Student: A methionine sits among small alanines and serines on a helical face of our target, a plasmid stabilization protein from Niveispirillum. What does a nanobody need to bind there?

The target sequence is: MPIAMKVVWRPAALADLSRLISHIAMDNPSAAARLSRRLRQAAENLPIFPYKGRVGAIPDTRELVTVQPYIIVYKVVPDENSLDVLRVWHAAQSRQEVD

The starting nanobody is: DVQLVESGGGVVQPGGSLRLSCVASGYISDLLVTGWYRQAPGKEREKVAHIELYGSTGYADSAKGRFTISRDESKNTVYLQMNSLRPEDTAAYYCRAINIENFRSYWGQGTLVTVSS

Backbone model:
């Protein structure tokens, strides 16, 4: 098998995930745990089909929407053999409203 | 496990200020979020403020503009600076931390804040 792309969470994506999960965890820890696992696993599985996300609003990005209502914004970086997670958004709400 | 110890409570006149401290010890590298809650006599416990792993903060409406949460990582301490205190802020104040790996909550024993003329 070819060497799989490494999934890299850039600082902004880690901050997005932390904010989102922290807000949920304060009211419902088990829901936060389940969501955290689903988002991380969805991103870790992306190298199997790197372009399965829809074309993103940001140039040269893709959006994975399989963990509704959340959007994983990512970029394939061939020079680094990596798939970089750039942001995690709530499709219907701003990050501040999740706080 | 994580242990949380609150301090800094006391008696203060309306309009005064207090700074609460929450010192964390034990296995603290995995704390996702730390926050302050309060419970007045005969009322349910309510969130006051929180601070997340990457530094973002949030406040209850009753605390916005008057209270500031901050963290000193070198001392494993989270602070709640309470300004412009009112009699309705009288409560036991509790520190809570949530672990990122298992999402368990850890609570301190509380520190009493009394605001009276």
């Amino acid at each position: 098998m070819p060497i799989a792309m490494k999934v890299v969470w850039r600082p902004a994506a880690l901050a997005d995930l932390s904010r989102l999960i922290s807000h949920i965890a304060m009211d419902n820890p088990s829901a936060a745990a389940r969501l955290s696992r689903r988002l991380r696993q969805a991103a870790e599985n992306l190298p199997i089909f790197p372009y399965k996300g829809r074309v993103g609003a940001i140039p040269d990005t893709r959006e994975l929407v399989t963990v509704q209502p959340y959007i994983i914004v990512y970029k394939v970086v061939p020079d680094e053999n990596s798939l970089d997670v750039l942001r995690v958004w709530h499709a219907a709400q701003s990050r501040q409203e999740v706080d | 496990d994580v242990q949380l110890v609150e301090s800094g409570g006391g008696v203060v006149q309306p309009g005064g200020s207090l700074r609460l401290s929450c010192v964390a010890s034990g296995y603290i590298s995995d704390l996702l979020v730390t926050g302050w809650y309060r419970q007045a006599p005969g009322k349910e416990r309510e969130k006051v403020a929180h601070i997340e792993l990457y530094g973002s903060t949030g406040y209850a409406d009753s605390a916005k503009g008057r209270f500031t949460i901050s963290r000193d990582e070198s001392k494993n301490t989270v602070y709640l600076q309470m300004n412009s205190l009112r009699p309705e802020d009288t409560a036991a104040y509790y520190c809570r931390a949530i672990n990122i790996e298992n999402f368990r909550s850890y609570w301190g024993q509380g520190t009493l804040v009394t605001v009276s003329s």

Tutor: We can follow one replacement at a time, comparing each mutant with the working design, the best one so far. All the structures and outcomes here are computed predictions, plausible but never checked by measurement. Residues are numbered sequentially along each chain, without an antibody numbering scheme.

Student: The first replacement is F103->Y, in the binder's CDR3 loop. Is it harmful or helpful?

Tutor: The starting design cannot be placed reliably on the target, so F103 has no contacts we can trust. The replacement is predicted to be neither. Adding a hydroxyl to the ring leaves the placement uncertain, and F103 stays.

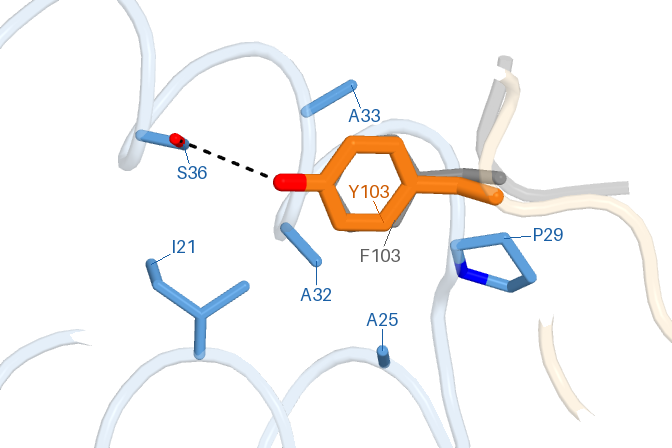
F103->Y near target I21, A25, P29, A32, A33 and S36, with the old side chain gray, the new one orange and target residues blue. Dashes in these pictures mark polar contacts in a single prediction; the text counts only contacts that most of the models share.

Student: Binder I98, also in CDR3, likewise has no assignable partners. Does I98->V reduce affinity for the target?

Tutor: Yes, predicted affinity decreases. Valine keeps isoleucine's branching with one carbon fewer, so lost reach may matter, but there is no dependable complex to show it.

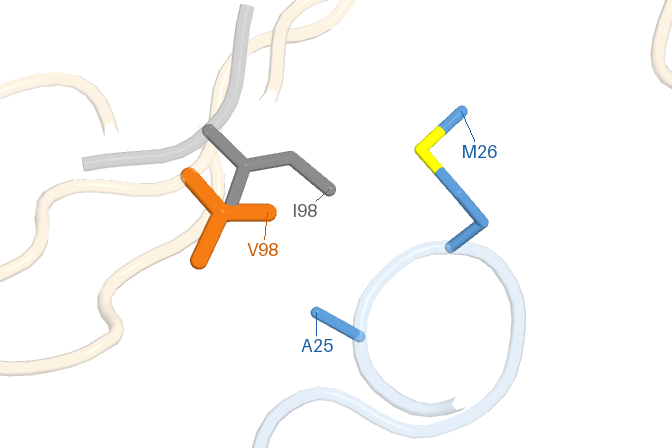
I98->V beside target A25 and M26.

Student: Back at the binder's unplaced F103, is complex formation favoured or disfavoured by F103->N?

Tutor: Disfavoured, in the prediction. A small polar amide takes the place of a large hydrophobic ring, and the binding position remains unresolved.

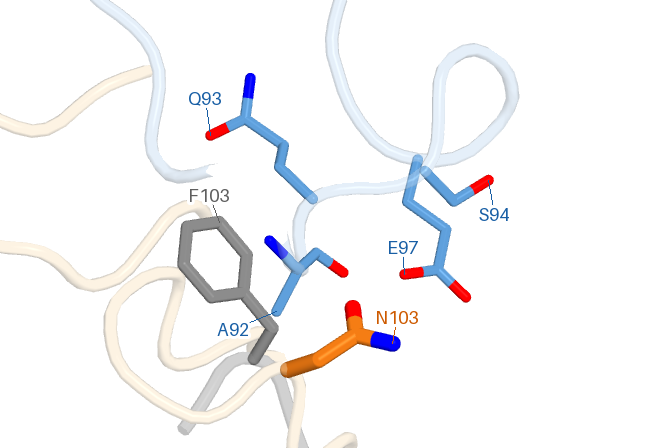
F103->N, with the old binder laid onto the new pose, near target A92, Q93, S94 and E97.

Student: Serine is smaller still. Is F103->S deleterious to binding?

Tutor: Yes, it is expected to be deleterious, again with no trustworthy contacts. Since tyrosine is tolerated while asparagine and serine are not, this position probably needs bulk or a ring.

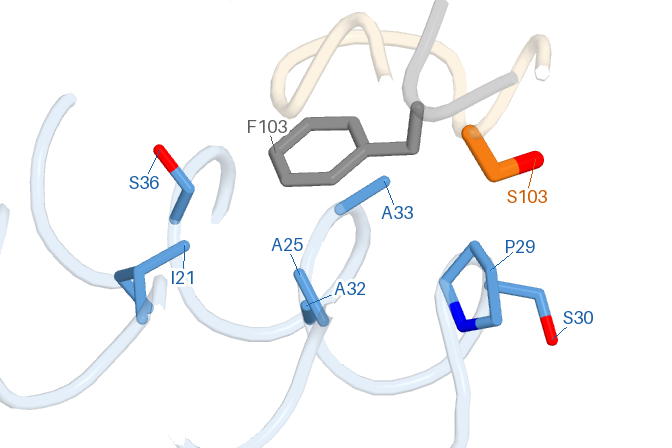
F103->S near target I21, A25, P29, S30, A32, A33 and S36.

Student: I98->E puts a charge into CDR3, where the isoleucine's partners are still unknown. Does it help or hurt?

Tutor: It hurts predicted binding. The mutant has no settled placement either, but together with valine it suggests a preference for a full-sized hydrophobic side chain.

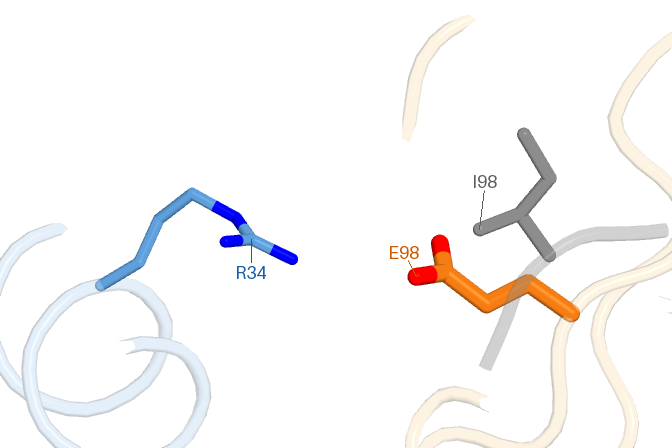
I98->E, with the old binder laid onto the new pose, near target R34.

Student: E52->L removes a charge from CDR2, at another residue without defined contacts. Is it harmful or helpful?

Tutor: Harmful, according to the prediction. The complex is too uncertain to say why, and the starting sequence remains the working design.

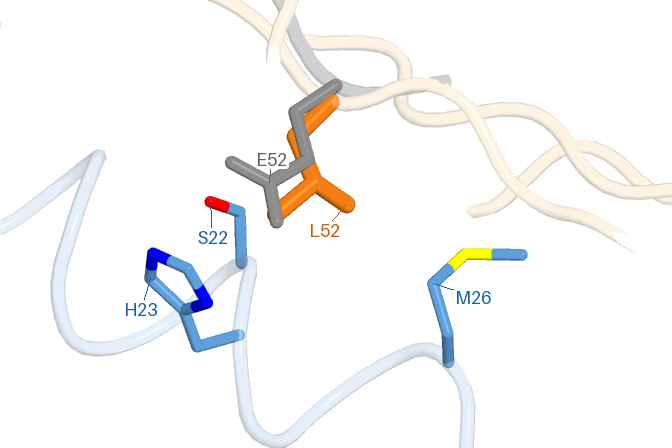
E52->L, with the old binder laid onto the new pose, near target S22, H23 and M26.

Student: Binder N102 in CDR3 has no known partner either. Does N102->T reduce affinity?

Tutor: No, predicted affinity increases, and T102 enters the working design. The nanobody now sits definitely enough for us to read its contacts, yet T102 makes no consistent one with the target. Threonine's branched side chain might steady the loop, but the contacts do not explain the gain.

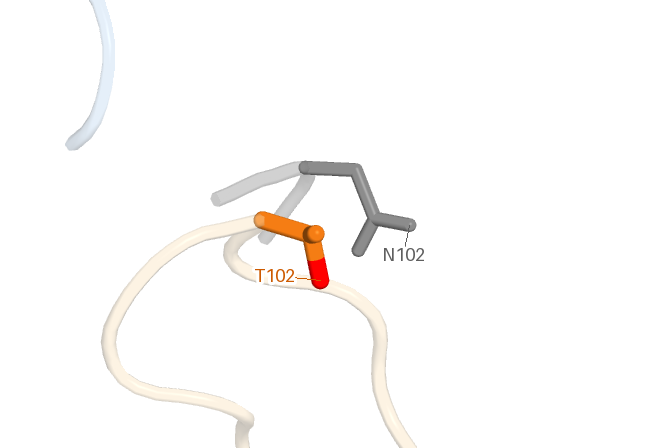
N102->T, with no target residue close enough to be drawn.

Student: Is complex formation favoured or disfavoured by R96->L, at the base of CDR3?

Tutor: Binder R96 lies against the target's methionine, M26, and hydrogen bonds to its backbone. With leucine, formation is predicted to be strongly disfavoured, and the nanobody loses its clear placement. Leucine's side chain cannot make that bond and has a different shape; this mutant alone cannot separate the two effects.

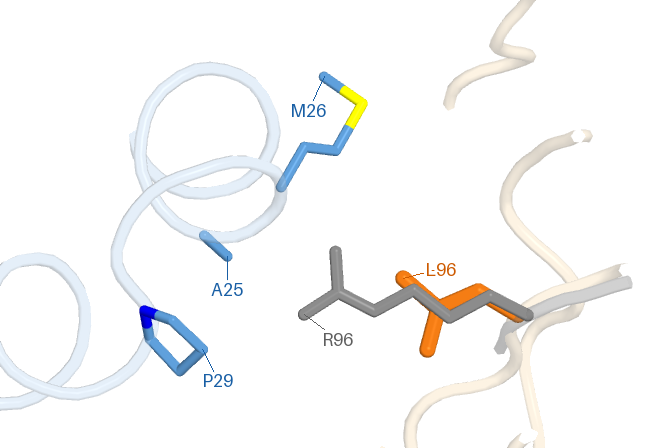
R96->L, laid onto the earlier design's pose, near target A25, M26 and P29.

Student: R96->I replaces the same arginine beside target M26. Is it deleterious to binding?

Tutor: No, it is modelled as neutral, and R96 stays. I96 still rests on target M26, while binder S56 gains contact with target R19 and binder L32 leaves target S18. So the hydrogen bond appears dispensable. Isoleucine branches closer to the backbone than leucine does, which may suit the local strand or the available space.

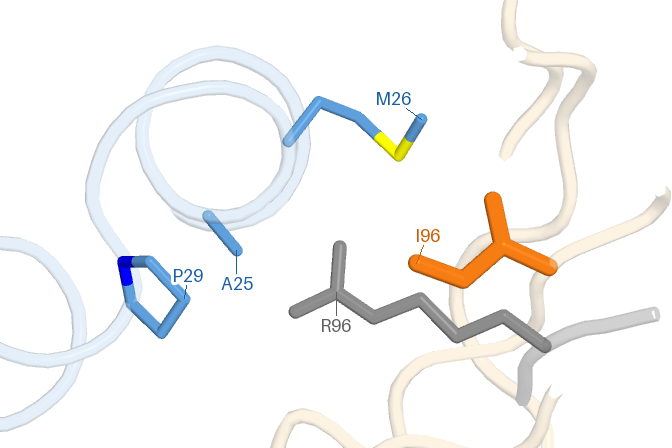
R96->I near target A25, M26 and P29.

Student: With T102 present, binder F103 covers target I21, A25, A32 and A33. Does F103->Y help or hurt in this setting?

Tutor: Neither, by the prediction, so it is not adopted. Tyrosine keeps target I21, A32 and A33, trades A25 for P29, and hydrogen bonds to S36. That bond may only repay the cost of taking the hydroxyl out of water.

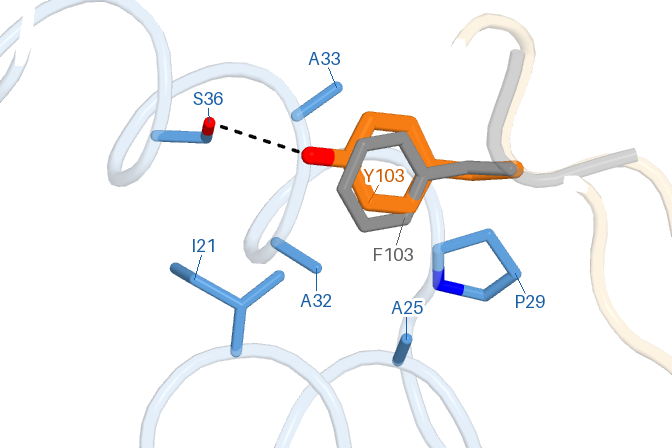
F103->Y among target I21, A25, P29, A32, A33 and S36.

Student: In CDR2, binder Y54 only grazes target A15. Is Y54->P harmful or helpful?

Tutor: Apparently neither, as modelled, and Y54 stays. Proline brushes target R19 and the nanobody shifts. Binder K47 gains a salt bridge to target D27, binder E52 meets target H23, and binder I98 meets target P29. Meanwhile binder L32 leaves target S18, and binder R96 loses its bond to the target M26 backbone. The gains and losses plausibly cancel.

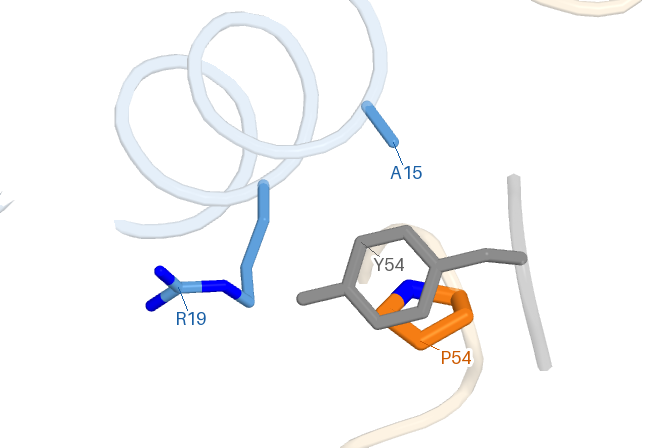
Y54->P near target A15 and R19.

Student: Binder E52 rests against target S22. Does E52->Y reduce affinity?

Tutor: Yes, predicted affinity falls sharply, and no reliable complex remains. The ring may be too large for this spot. Leucine also fares poorly here, so losing the carboxylate could matter too.

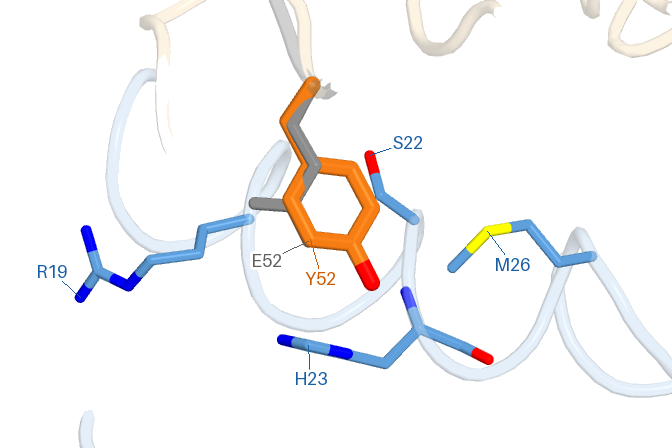
E52->Y, laid onto the earlier design's pose, near target R19, S22, H23 and M26.

Student: Binder I98 now lies across target A25 and M26. Is complex formation favoured or disfavoured by I98->V in this working design?

Tutor: Disfavoured again in the prediction, and the placement becomes uncertain. An alanine barely projects from its helix, so the binder probably has to supply the reach, and valine may fall short.

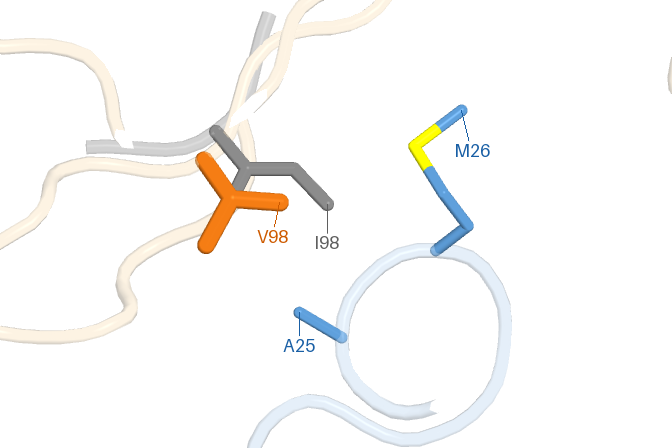
I98->V beside target A25 and M26.

Student: R96->F puts a ring where arginine touches target M26 and bonds to its backbone. Is that deleterious?

Tutor: Yes, it is predicted to be deleterious, with no dependable placement. Of the hydrophobic replacements here, only isoleucine matches arginine, which suggests that shape matters more than hydrophobicity alone.

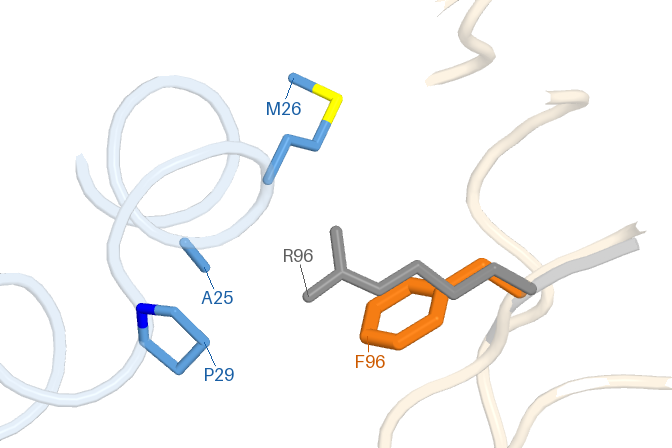
R96->F, laid onto the earlier design's pose, near target A25, M26 and P29.

Student: E52->D shortens the binder's acid beside target S22 by one carbon. Does it help or hurt?

Tutor: It helps predicted binding greatly, and D52 joins T102 in the working design. Aspartate hydrogen bonds to target S18 and to the backbone of target R19. Binder S56 now meets target R19 and binder I100 meets target S18 and I21, although binder L32 loses target S18. The shorter chain probably puts the carboxylate where it can bond, with less flexibility to give up on binding.

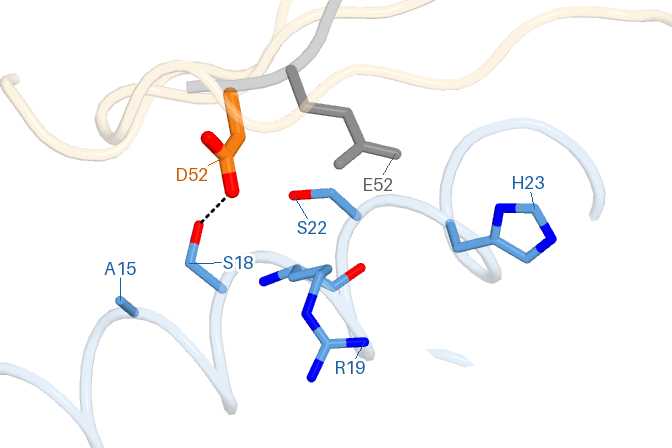
E52->D near target A15, S18, R19, S22 and H23.

Student: Binder Y54 now lies along target L14, A15 and S18. Is Y54->E harmful or helpful?

Tutor: Harmful, the prediction says. Glutamate contacts target R19 and forms a salt bridge with it, but binder D52 loses both its hydrogen bonds and binder S56 parts from that arginine. An exposed charge pair seems a poor exchange for those contacts and the ring's packing. Proline's neutral result belongs to a design without D52, in which the tyrosine has little contact to lose.

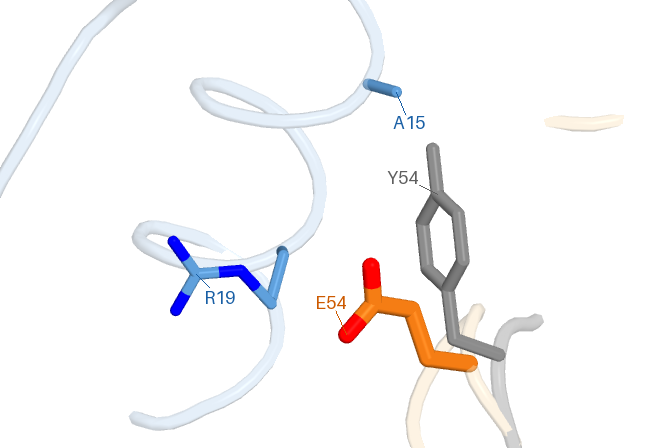
Y54->E, with the old binder laid onto the new pose, near target A15 and R19.

Student: Binder S56, in CDR2, sits against target R19. Does S56->K reduce affinity?

Tutor: Yes, computed affinity drops a great deal. Lysine still touches target R19, but binder D52 loses its bond to that residue's backbone. A long positive side chain next to arginine probably brings both repulsion and crowding.

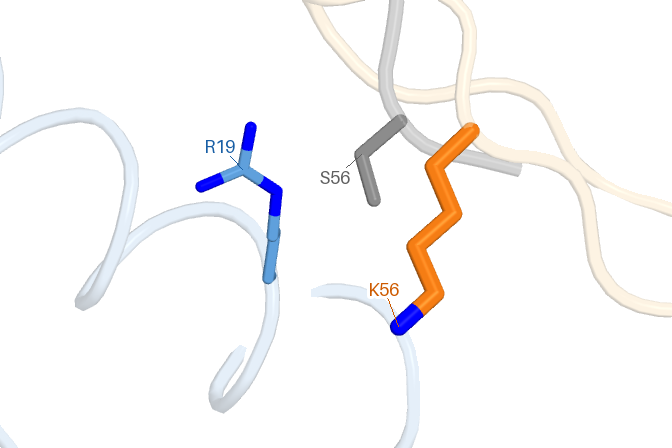
S56->K beside target R19.

Student: Binder F103 currently touches target I21, A32, A33 and S36. Is complex formation favoured or disfavoured by F103->M?

Tutor: Disfavoured, as modelled. Methionine keeps only target A32 and A33, and binder D52 again loses its bond to the target R19 backbone. A flexible chain seems unable to cover this patch as a flat ring does, which fits tyrosine being the only tolerated replacement among those tried.

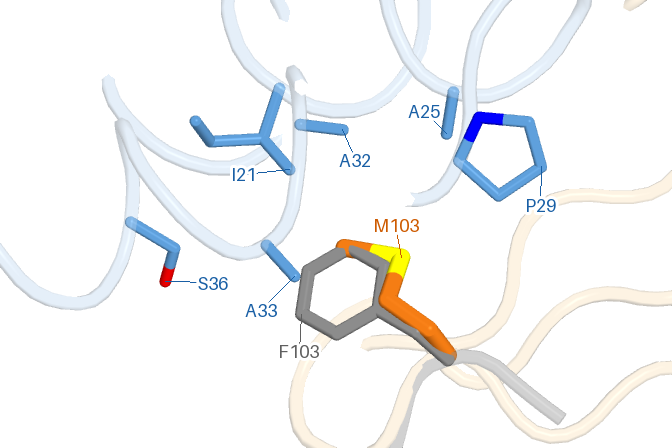
F103->M among target I21, A25, P29, A32, A33 and S36.

Student: Binder G58, in CDR2, makes no lasting contact with the target. Is G58->S deleterious to binding?

Tutor: No, it is predicted to be advantageous, and S58 is kept. Serine just brushes target H23. Binder L32 regains target S18, while binder I98 loses target M26 and binder I100 loses target S18 and I21. These mixed changes do not clearly explain the gain; replacing a flexible glycine may stiffen the backbone.

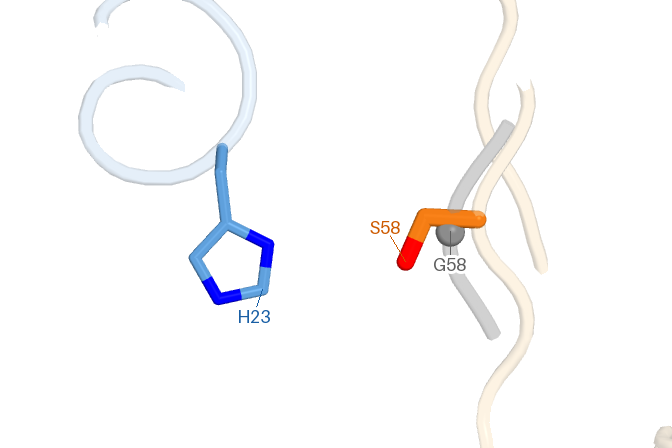
G58->S beside target H23.

Student: Which design comes out best overall?

Tutor: The one carrying N102->T, E52->D and G58S together. It is predicted to bind far better than the start, with a confidently modelled interface.

Its sequence is: DVQLVESGGGVVQPGGSLRLSCVASGYISDLLVTGWYRQAPGKEREKVAHIDLYGSTSYADSAKGRFTISRDESKNTVYLQMNSLRPEDTAAYYCRAINIETFRSYWGQGTLVTVSS

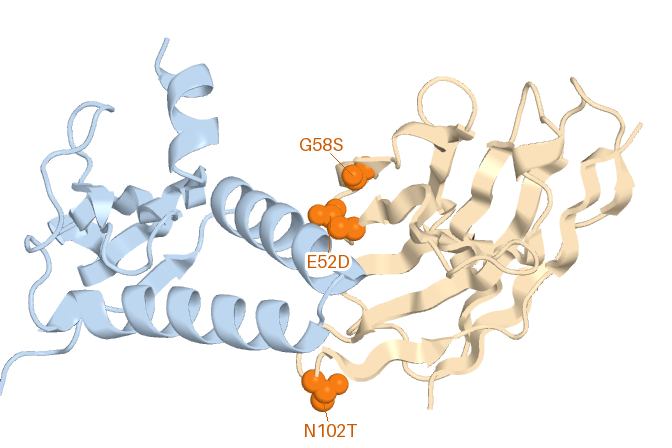
The whole final complex, with the target pale blue, the binder pale orange and the side chains that differ from the start as orange spheres.

Student: So what does this target want from a binder?

Tutor: The predictions favour surrounding target M26. Binder V33, Y37, K47 and H50 all lie against it, while Y37 and R96 hydrogen bond to its backbone. Y37 and K47 are framework residues, and K47 also forms a salt bridge with target D27, so the interface extends beyond the loops. Of this group only position 96 is varied, and it accepts arginine or isoleucine.

On the hydrophobic patch, they favour an aromatic ring at binder 103, over target I21, A32 and A33, and isoleucine at binder 98, against target A25. Around target S18 and R19, they favour a short hydrogen-bonding aspartate at binder 52 and a small serine at 56, with binder Y54 and L32 packed along the helix. Threonine at binder 102 and serine at 58 help despite little or no direct contact.

They argue against leucine or phenylalanine at binder 96, a shorter or acidic residue at 98, and losing the ring at 103. In CDR2, they disfavour leucine or tyrosine at 52, glutamate at 54 and lysine at 56. Even a new salt bridge appears not to pay when it costs the hydrogen bonds of binder D52.